Substitutions in a nanobody against an IS200-like transposase domain

The target was a bacterial transposase IS200-like domain-containing protein.

Target sequence: MLACLILGVKCLKSHYHCVYKLTYHLVLVTKYRRECFTDDMLNRLEEIVRKSCEDWEIELLEFNGEADHVHLLLDMHPNIMPSKFINNLKTVTSRLLRKEYADHLQKFYWKPVLWTRAYCLLTTGGATIETIRQYIQNQDRPS

Starting nanobody, numbered sequentially rather than by an antibody scheme: EVQLVESGGGVVQPGGSLRLSCVASRINYILGMVAWYRQTPGNQRDWLATILLNGDTEYADSVKGRFTVSRDNAKNTVYLQMNSLRPEDTALYYCRDYVLNYWGQGTLVTVSS

In silico complex, binder last:
């Protein structure tokens, strides 16, 4: 299913080369909008996300969430296909959280799901990045 | 600062229809992922439907077939068309923007004879 995708390009210049990254605001939402995340689950999810970003050479600038969704601020090289990264991220996070929090998640899901198929991915401009960082930092974390 | 404003609530007889609207207070704020929720007294908010910027939709089973979410990007407005209304649809209806997690103040829908 097609997700909401808006792309932009920003060139970050270095001393010797033009280095450019694209900054994205990614929103992932739980299947059926179930309020299933605890604070501990969000902390663990951040660890998994950070590891996945490292493996893909993507910079995770911010991570936070609430009981039914997460926000990521990501810098990735334009050669990375965001849909491939996001699909892999959803698969890895779903498998690990469903294994590690099985008793809790069984109260919300009878099938092996966690995320809805759709996600929102928006590019950010330089001037708005700090505004989005502060918004993400100020999420109402679950208990 | 962005606020969401719902409108279109009111009193309607069973079997009737209402159309709710949700607008952002700033014309240039893009509503990337908008959901409708409802809440009855003493209960948690229930998710009803979601619409993405590209028009893709998803519905809760409880309202599928009766409710339709749509958007008019020229007016920066998201709609919830509610048909075949039942007394159990009586609730305070909210729109929510997931991109920056804004909520509206709610609009009351009452379905009664």

All structures and outcomes described here came from computation, and none was measured by experiment.

In round 1, with Y98I installed in CDR3, the nanobody was predicted to be a far inferior binder to its parent, the best design so far. Y98 had rested against target V29, R33 and H69 and hydrogen bonded to target D68. The variant could not be placed reliably on the target, perhaps because a short, branched side chain was a poor substitute for a flat ring. The starting design was retained.

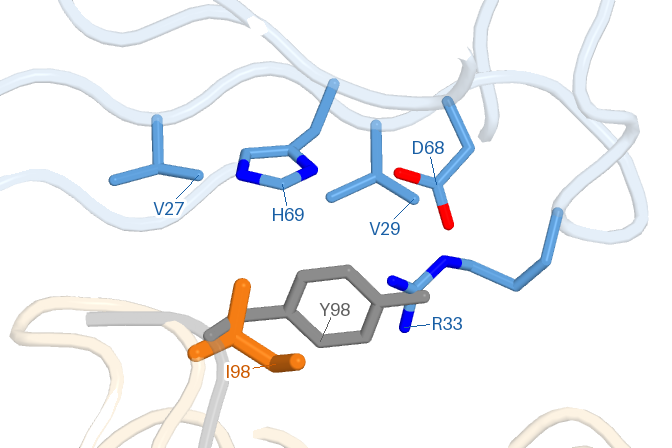
Y98I beside target V29, R33, D68 and H69, with the old side chain in gray, the new one in orange and target residues in blue. Only one of the repeated predictions is pictured each time, with dashes for its possible hydrogen bonds; the discussion ignores those that don't recur across predictions.

In round 2, the Y98F and L100W variant was predicted to engage the target more strongly than the parent did. F98 preserved the ring's packing, although neither it nor binder Y37 now hydrogen bonded to target D68. Further along CDR3, W100 kept leucine's packing and backbone hydrogen bond with target Y135 while also reaching T131 and I132. Target Y135 gained a backbone hydrogen bond with binder V99 and lost its packing with binder N101. The broad indole plausibly covered more of the target helix, but neither substitution was tested alone. This variant became the parent.

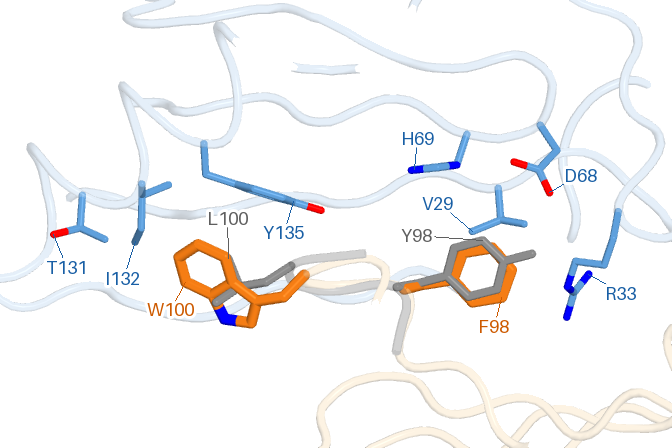
Y98F and L100W with target V29, R33, D68, H69, T131, I132 and Y135.

The computed outcome of F98D with W100S in round 3 was a loss of engagement. D98 traded ring packing for a salt bridge to target R33 and a backbone hydrogen bond to H71, while S100 touched only target Y135. Target R33 lost its bonds to binder T50 and E58 and lay near the like charge of binder R96, which switched from target D68 to E66. The new polar contacts apparently could not repay these losses, and the pair was dropped.

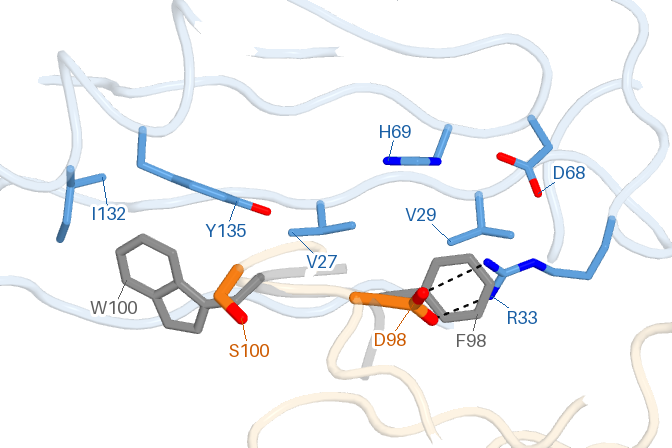
F98D and W100S with target V29, R33, D68, H69, I132 and Y135.

With L52H and F98L installed in round 4, the nanobody was expected to be a far poorer binder. In the parent, CDR2 residue L52 lay against target A118 and Y119, and F98 against target V29, R33 and H69. No dependable model of the new complex emerged. Histidine's polarity, the missing phenyl ring or both could have been responsible, and neither substitution was kept.

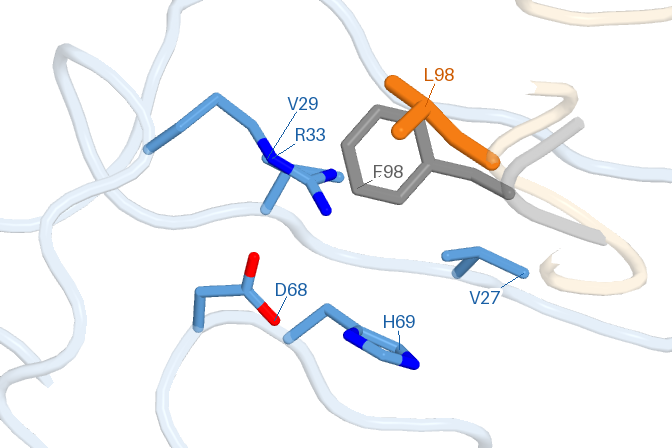
F98L, one of the two substitutions, near target V27, V29, R33, D68 and H69.

In round 5, the E58Q and F98L variant was predicted to engage the target far less strongly than the parent did. E58 in CDR2 had formed salt bridges with target K31 and R33 and a hydrogen bond with T116. Glutamine lacked the charge for those bridges, but the variant's position on the target was uncertain, and the accompanying F98L prevented blaming charge alone. The parent stood.

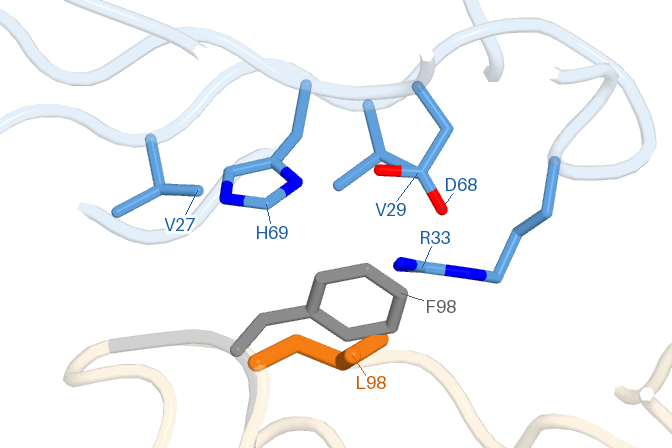
The F98L substitution of this pair, with target V29, R33 and H69.

For F98S with W100I in round 6, the modelled outcome was a loss. S98 hydrogen bonded to target R33 but gave up the ring's packing, and I100 held target Y135 without reaching T131 or I132. As in round 3, target R33 exchanged its bonds with binder T50 and E58 for a hydrogen bond with Y37, and sat close to binder R96. A small residue at position 98 may have let this arginine shift unfavorably. Both substitutions were discarded.

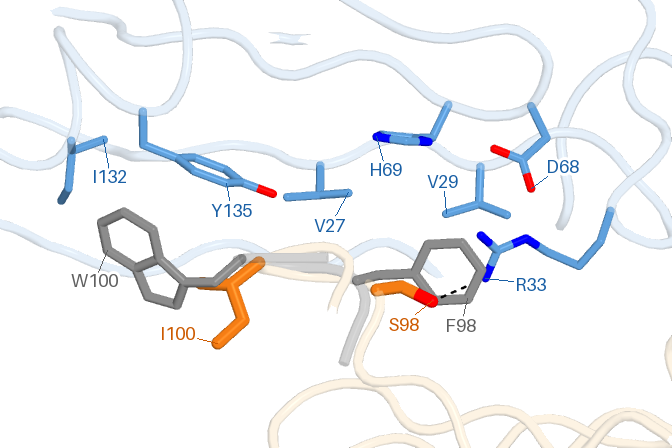
F98S and W100I alongside target V29, R33, H69, I132 and Y135.

With F98I alone installed in round 7, the nanobody was predicted to be a much weaker binder, and the parent was kept. The ring that had met target V29, R33 and H69 was gone, and no convincing bound arrangement was found. Isoleucine had now fared badly in place of both tyrosine and phenylalanine, suggesting that its shape mattered more than the hydroxyl lost in round 1.

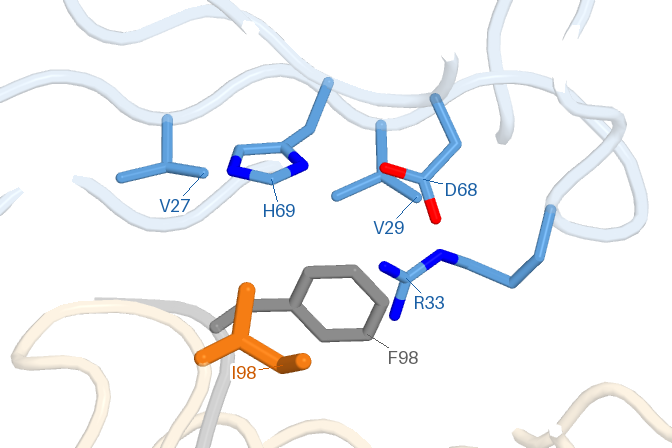
F98I among target V27, V29, R33, D68 and H69.

The F98E variant of round 8 was computed to engage the target far less strongly than the parent did, and was set aside. Although F98 had packed against the positive target R33, an acid in its place left the complex without a reliable structure. Partly burying a negative charge near target D68 may have been costly, but no trustworthy contacts were available to confirm this.

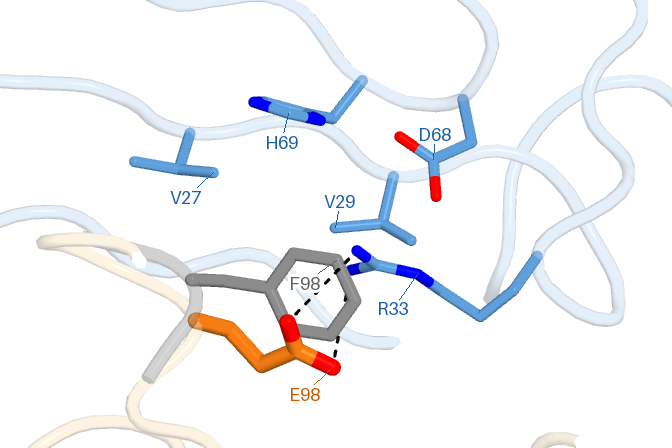
F98E with target V29, R33, D68 and H69.

In round 9, the predicted outcome of T50D in CDR2 was an improvement in engagement. Threonine's hydrogen bond to target R33 became a salt bridge, with no other contact changing. Aspartate probably helped by placing a negative charge at a suitable distance from the arginine while leaving the F98 packing intact. T50D was carried forward.

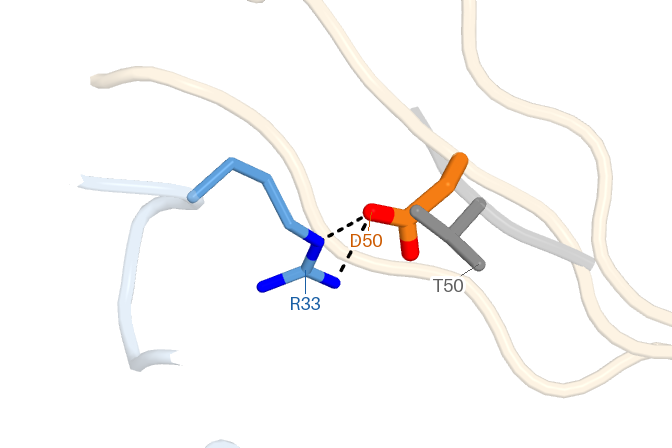
T50D beside target R33.

With G32N installed in CDR1 in round 10, the nanobody was expected to be a roughly equivalent binder. Glycine had only grazed target C120, and asparagine merely brushed C120 and L122. Such glancing contact from a polar side chain seemed to add little on this nonpolar strand surface, and the parent kept G32.

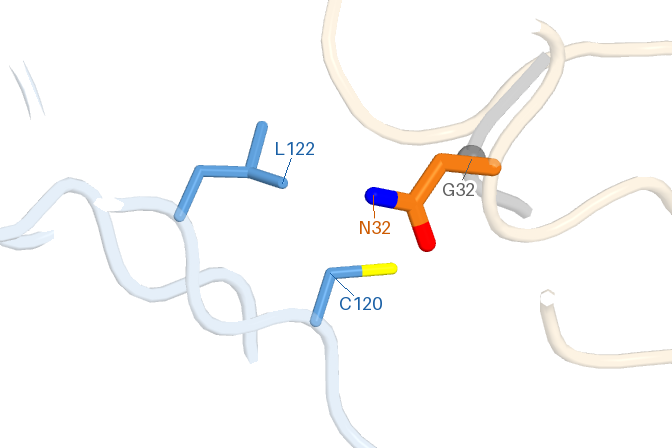
G32N near target C120 and L122.

In round 11, the D50E variant was predicted to engage the target less strongly than the parent did. E50 still formed a salt bridge with target R33, but binder E58 lost its own bridge to that residue, and binder V99 lost its packing against target C120. Since the charge was unchanged, the extra methylene probably disturbed the geometry that let both acids share the arginine. D50 stayed.

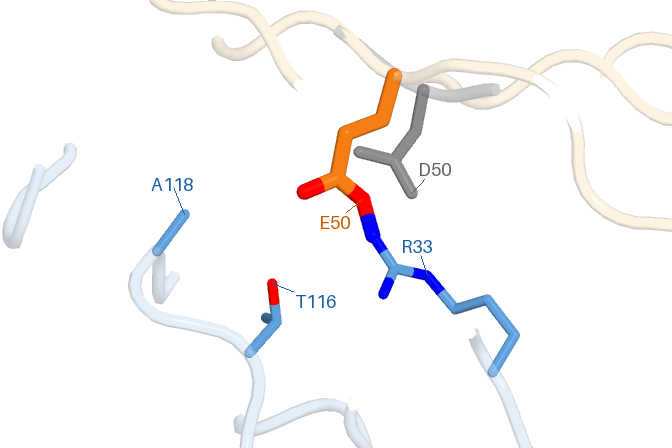
D50E with target R33, T116 and A118.

The computed outcome of L52Y with R96Y in round 12 was a large loss. L52 had contacted target A118, and R96 in CDR3 had formed a salt bridge with target D68. The variant had no well-defined placement, so crowding at position 52 and removal of the charge at 96 both remained possible causes. Neither substitution went forward.

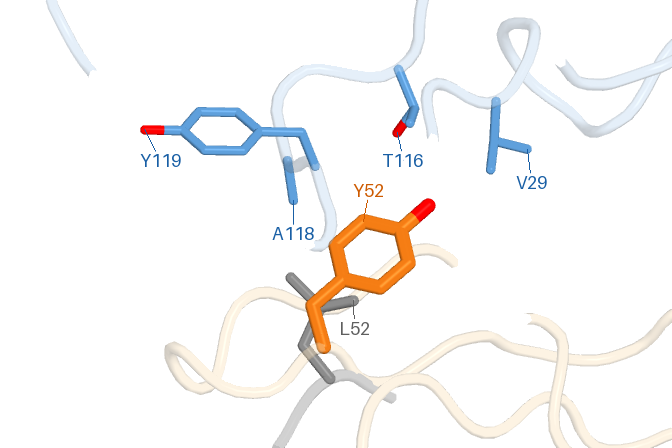
L52Y, one of the two substitutions, near target V29, T116, A118 and Y119.

With G32Y and D56Y installed in round 13, the nanobody was predicted to be a superior binder. Where glycine had scarcely reached target C120, binder Y32 lay against both C120 and L122. In CDR2, D56 had lacked a stable target contact, whereas Y56 packed against target A118. Both rings plausibly buried additional nonpolar surface, though their contributions could not be separated. This variant became the parent.

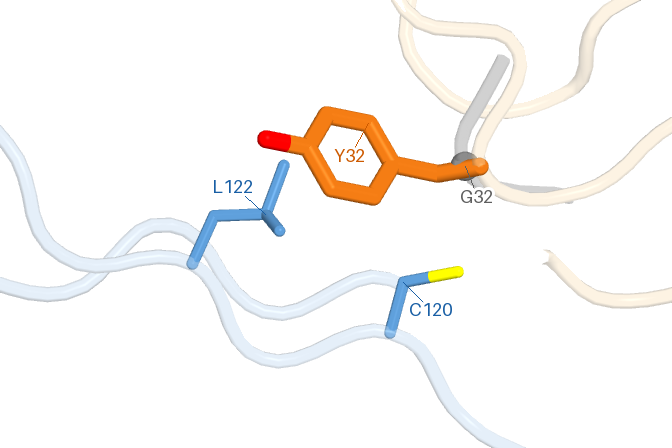
The G32Y substitution of this pair, beside target C120 and L122.

The F98Q variant of round 14 was modelled as engaging the target about as strongly as the parent did. Q98 lost the packing against target H69 but kept that against V29 and R33, and both it and binder Y37 gained hydrogen bonds to target R33. A ring was therefore not essential in this parent, perhaps because a neutral side chain of sufficient reach could compensate through hydrogen bonding. F98 was retained.

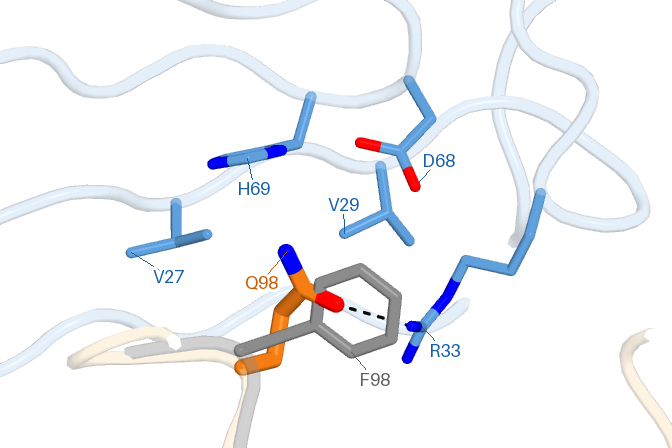
F98Q among target V27, V29, R33, D68 and H69.

In round 15, the predicted outcome of R96K with F98L was a loss. K96 lacked arginine's salt bridge to target D68 and sat near the positive target R33, while L98 packed against R33 but no longer against target V29 or H69. Binder V99 and N101 also lost contacts with target L122 and E66, respectively. New contacts from binder W100 to target H25 and from N101 to target Y135 apparently did not compensate, and the pair was rejected.

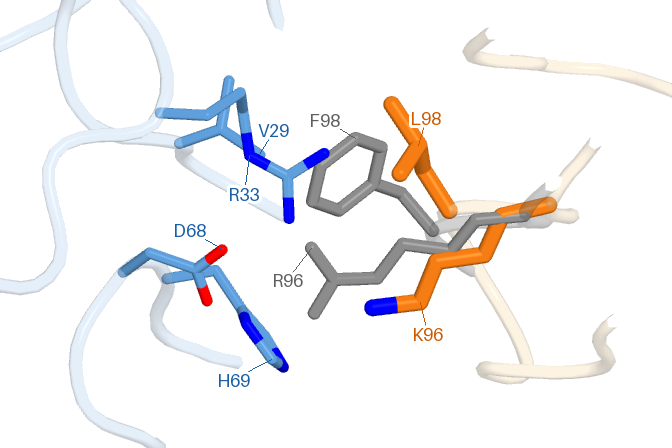
R96K and F98L with target V29, R33, D68 and H69.

With V34P installed in CDR1 in round 16, the nanobody was expected to bind about as well as before. Neither valine nor proline made a lasting contact with the target. Binder V99 lost its packing against target L122, seemingly at little cost, and the parent was left unchanged.

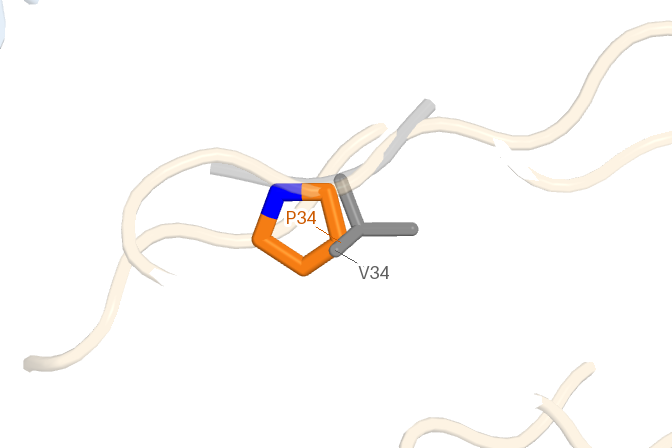
V34P, with no target residue close enough to be drawn.

In round 17, the Y29V variant was predicted to engage the target more strongly than the parent did. This CDR1 position had no consistent target contact before or after, although binder W100 shifted its packing from target I132 to H25. An indirect effect on loop shape was possible, but the contacts did not explain the gain. Y29V was kept.

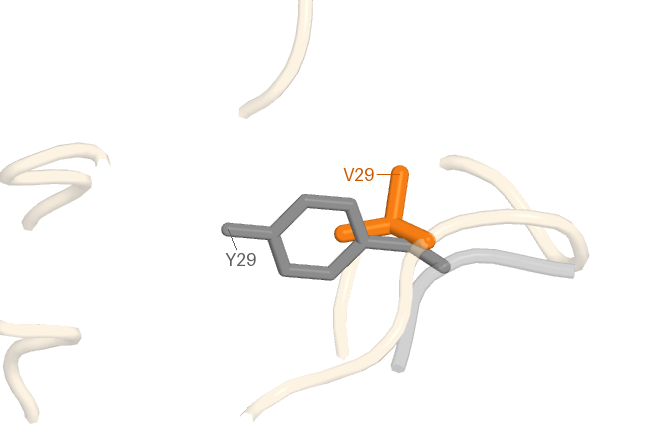
Y29V in the binder, with no target residue near enough to show.

The computed outcome of W100N with N101R in round 18 was a loss of engagement. N100 kept the backbone hydrogen bond to target Y135 but lost the indole's packing against H25 and Y135. Its CDR3 neighbor R101 turned a hydrogen bond with target E66 into a salt bridge and added contacts with target Y135, N138 and Q139. Binder R96 also bridged to E66, while binder M33 lost its packing against target C120. The added contacts seemingly did not make up for the tryptophan, although the substitutions were not tested separately. Neither was adopted.

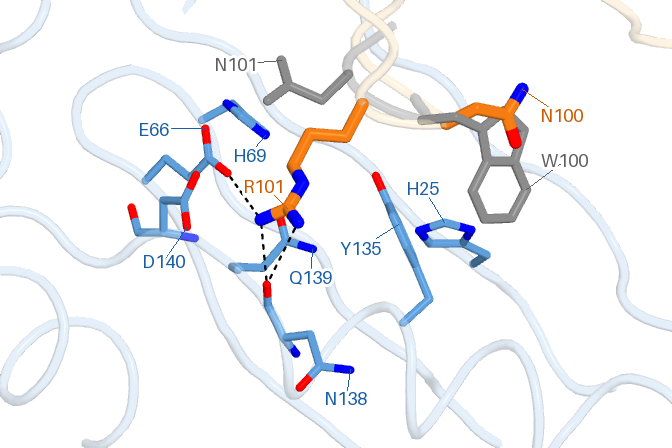
W100N and N101R with target H25, E66, Y135, N138 and Q139.

The best design overall carried Y29V, G32Y, T50D, D56Y, Y98F and L100W. It was predicted to bind far better than the starting nanobody, and its interface was modelled with confidence.

Final sequence: EVQLVESGGGVVQPGGSLRLSCVASRINVILYMVAWYRQTPGNQRDWLADILLNGYTEYADSVKGRFTVSRDNAKNTVYLQMNSLRPEDTALYYCRDFVWNYWGQGTLVTVSS

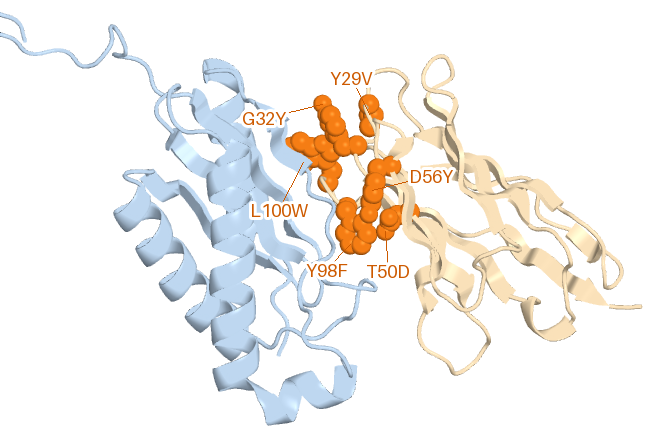
The whole final complex, with the target in pale blue, the binder in pale orange and side chains that differ from the start as orange spheres.

Taken together, the predictions favored a binder that surrounded target R33 with both charge and packing. Binder D50 and E58 supplied the acids, with aspartate preferred to glutamate at 50, while framework W47 and CDR3 F98 lay against the arginine. Position 98 was best served by a neutral side chain reaching both target V29 and R33, either an aromatic ring or, in the one parent tested, glutamine. Nearby, binder R96 complemented target D68.

Around this center, the favored designs placed tryptophan at 100 against target Y135, supported by backbone hydrogen bonds from binder positions 99 and 100. They covered target A118, C120 and L122 with the nonpolar surfaces of binder Y32, M33, L52, Y56 and V99. Valine was also preferred to tyrosine at binder position 29, for no evident structural reason.

The clearest things to avoid were isoleucine and glutamate at 98. Leucine, aspartate or serine there, smaller residues in place of W100, and replacements of L52, E58 or R96 were also disfavored, though only ever tested in pairs. A new salt bridge accompanied stronger predicted binding only when the existing packing and charge pairs survived.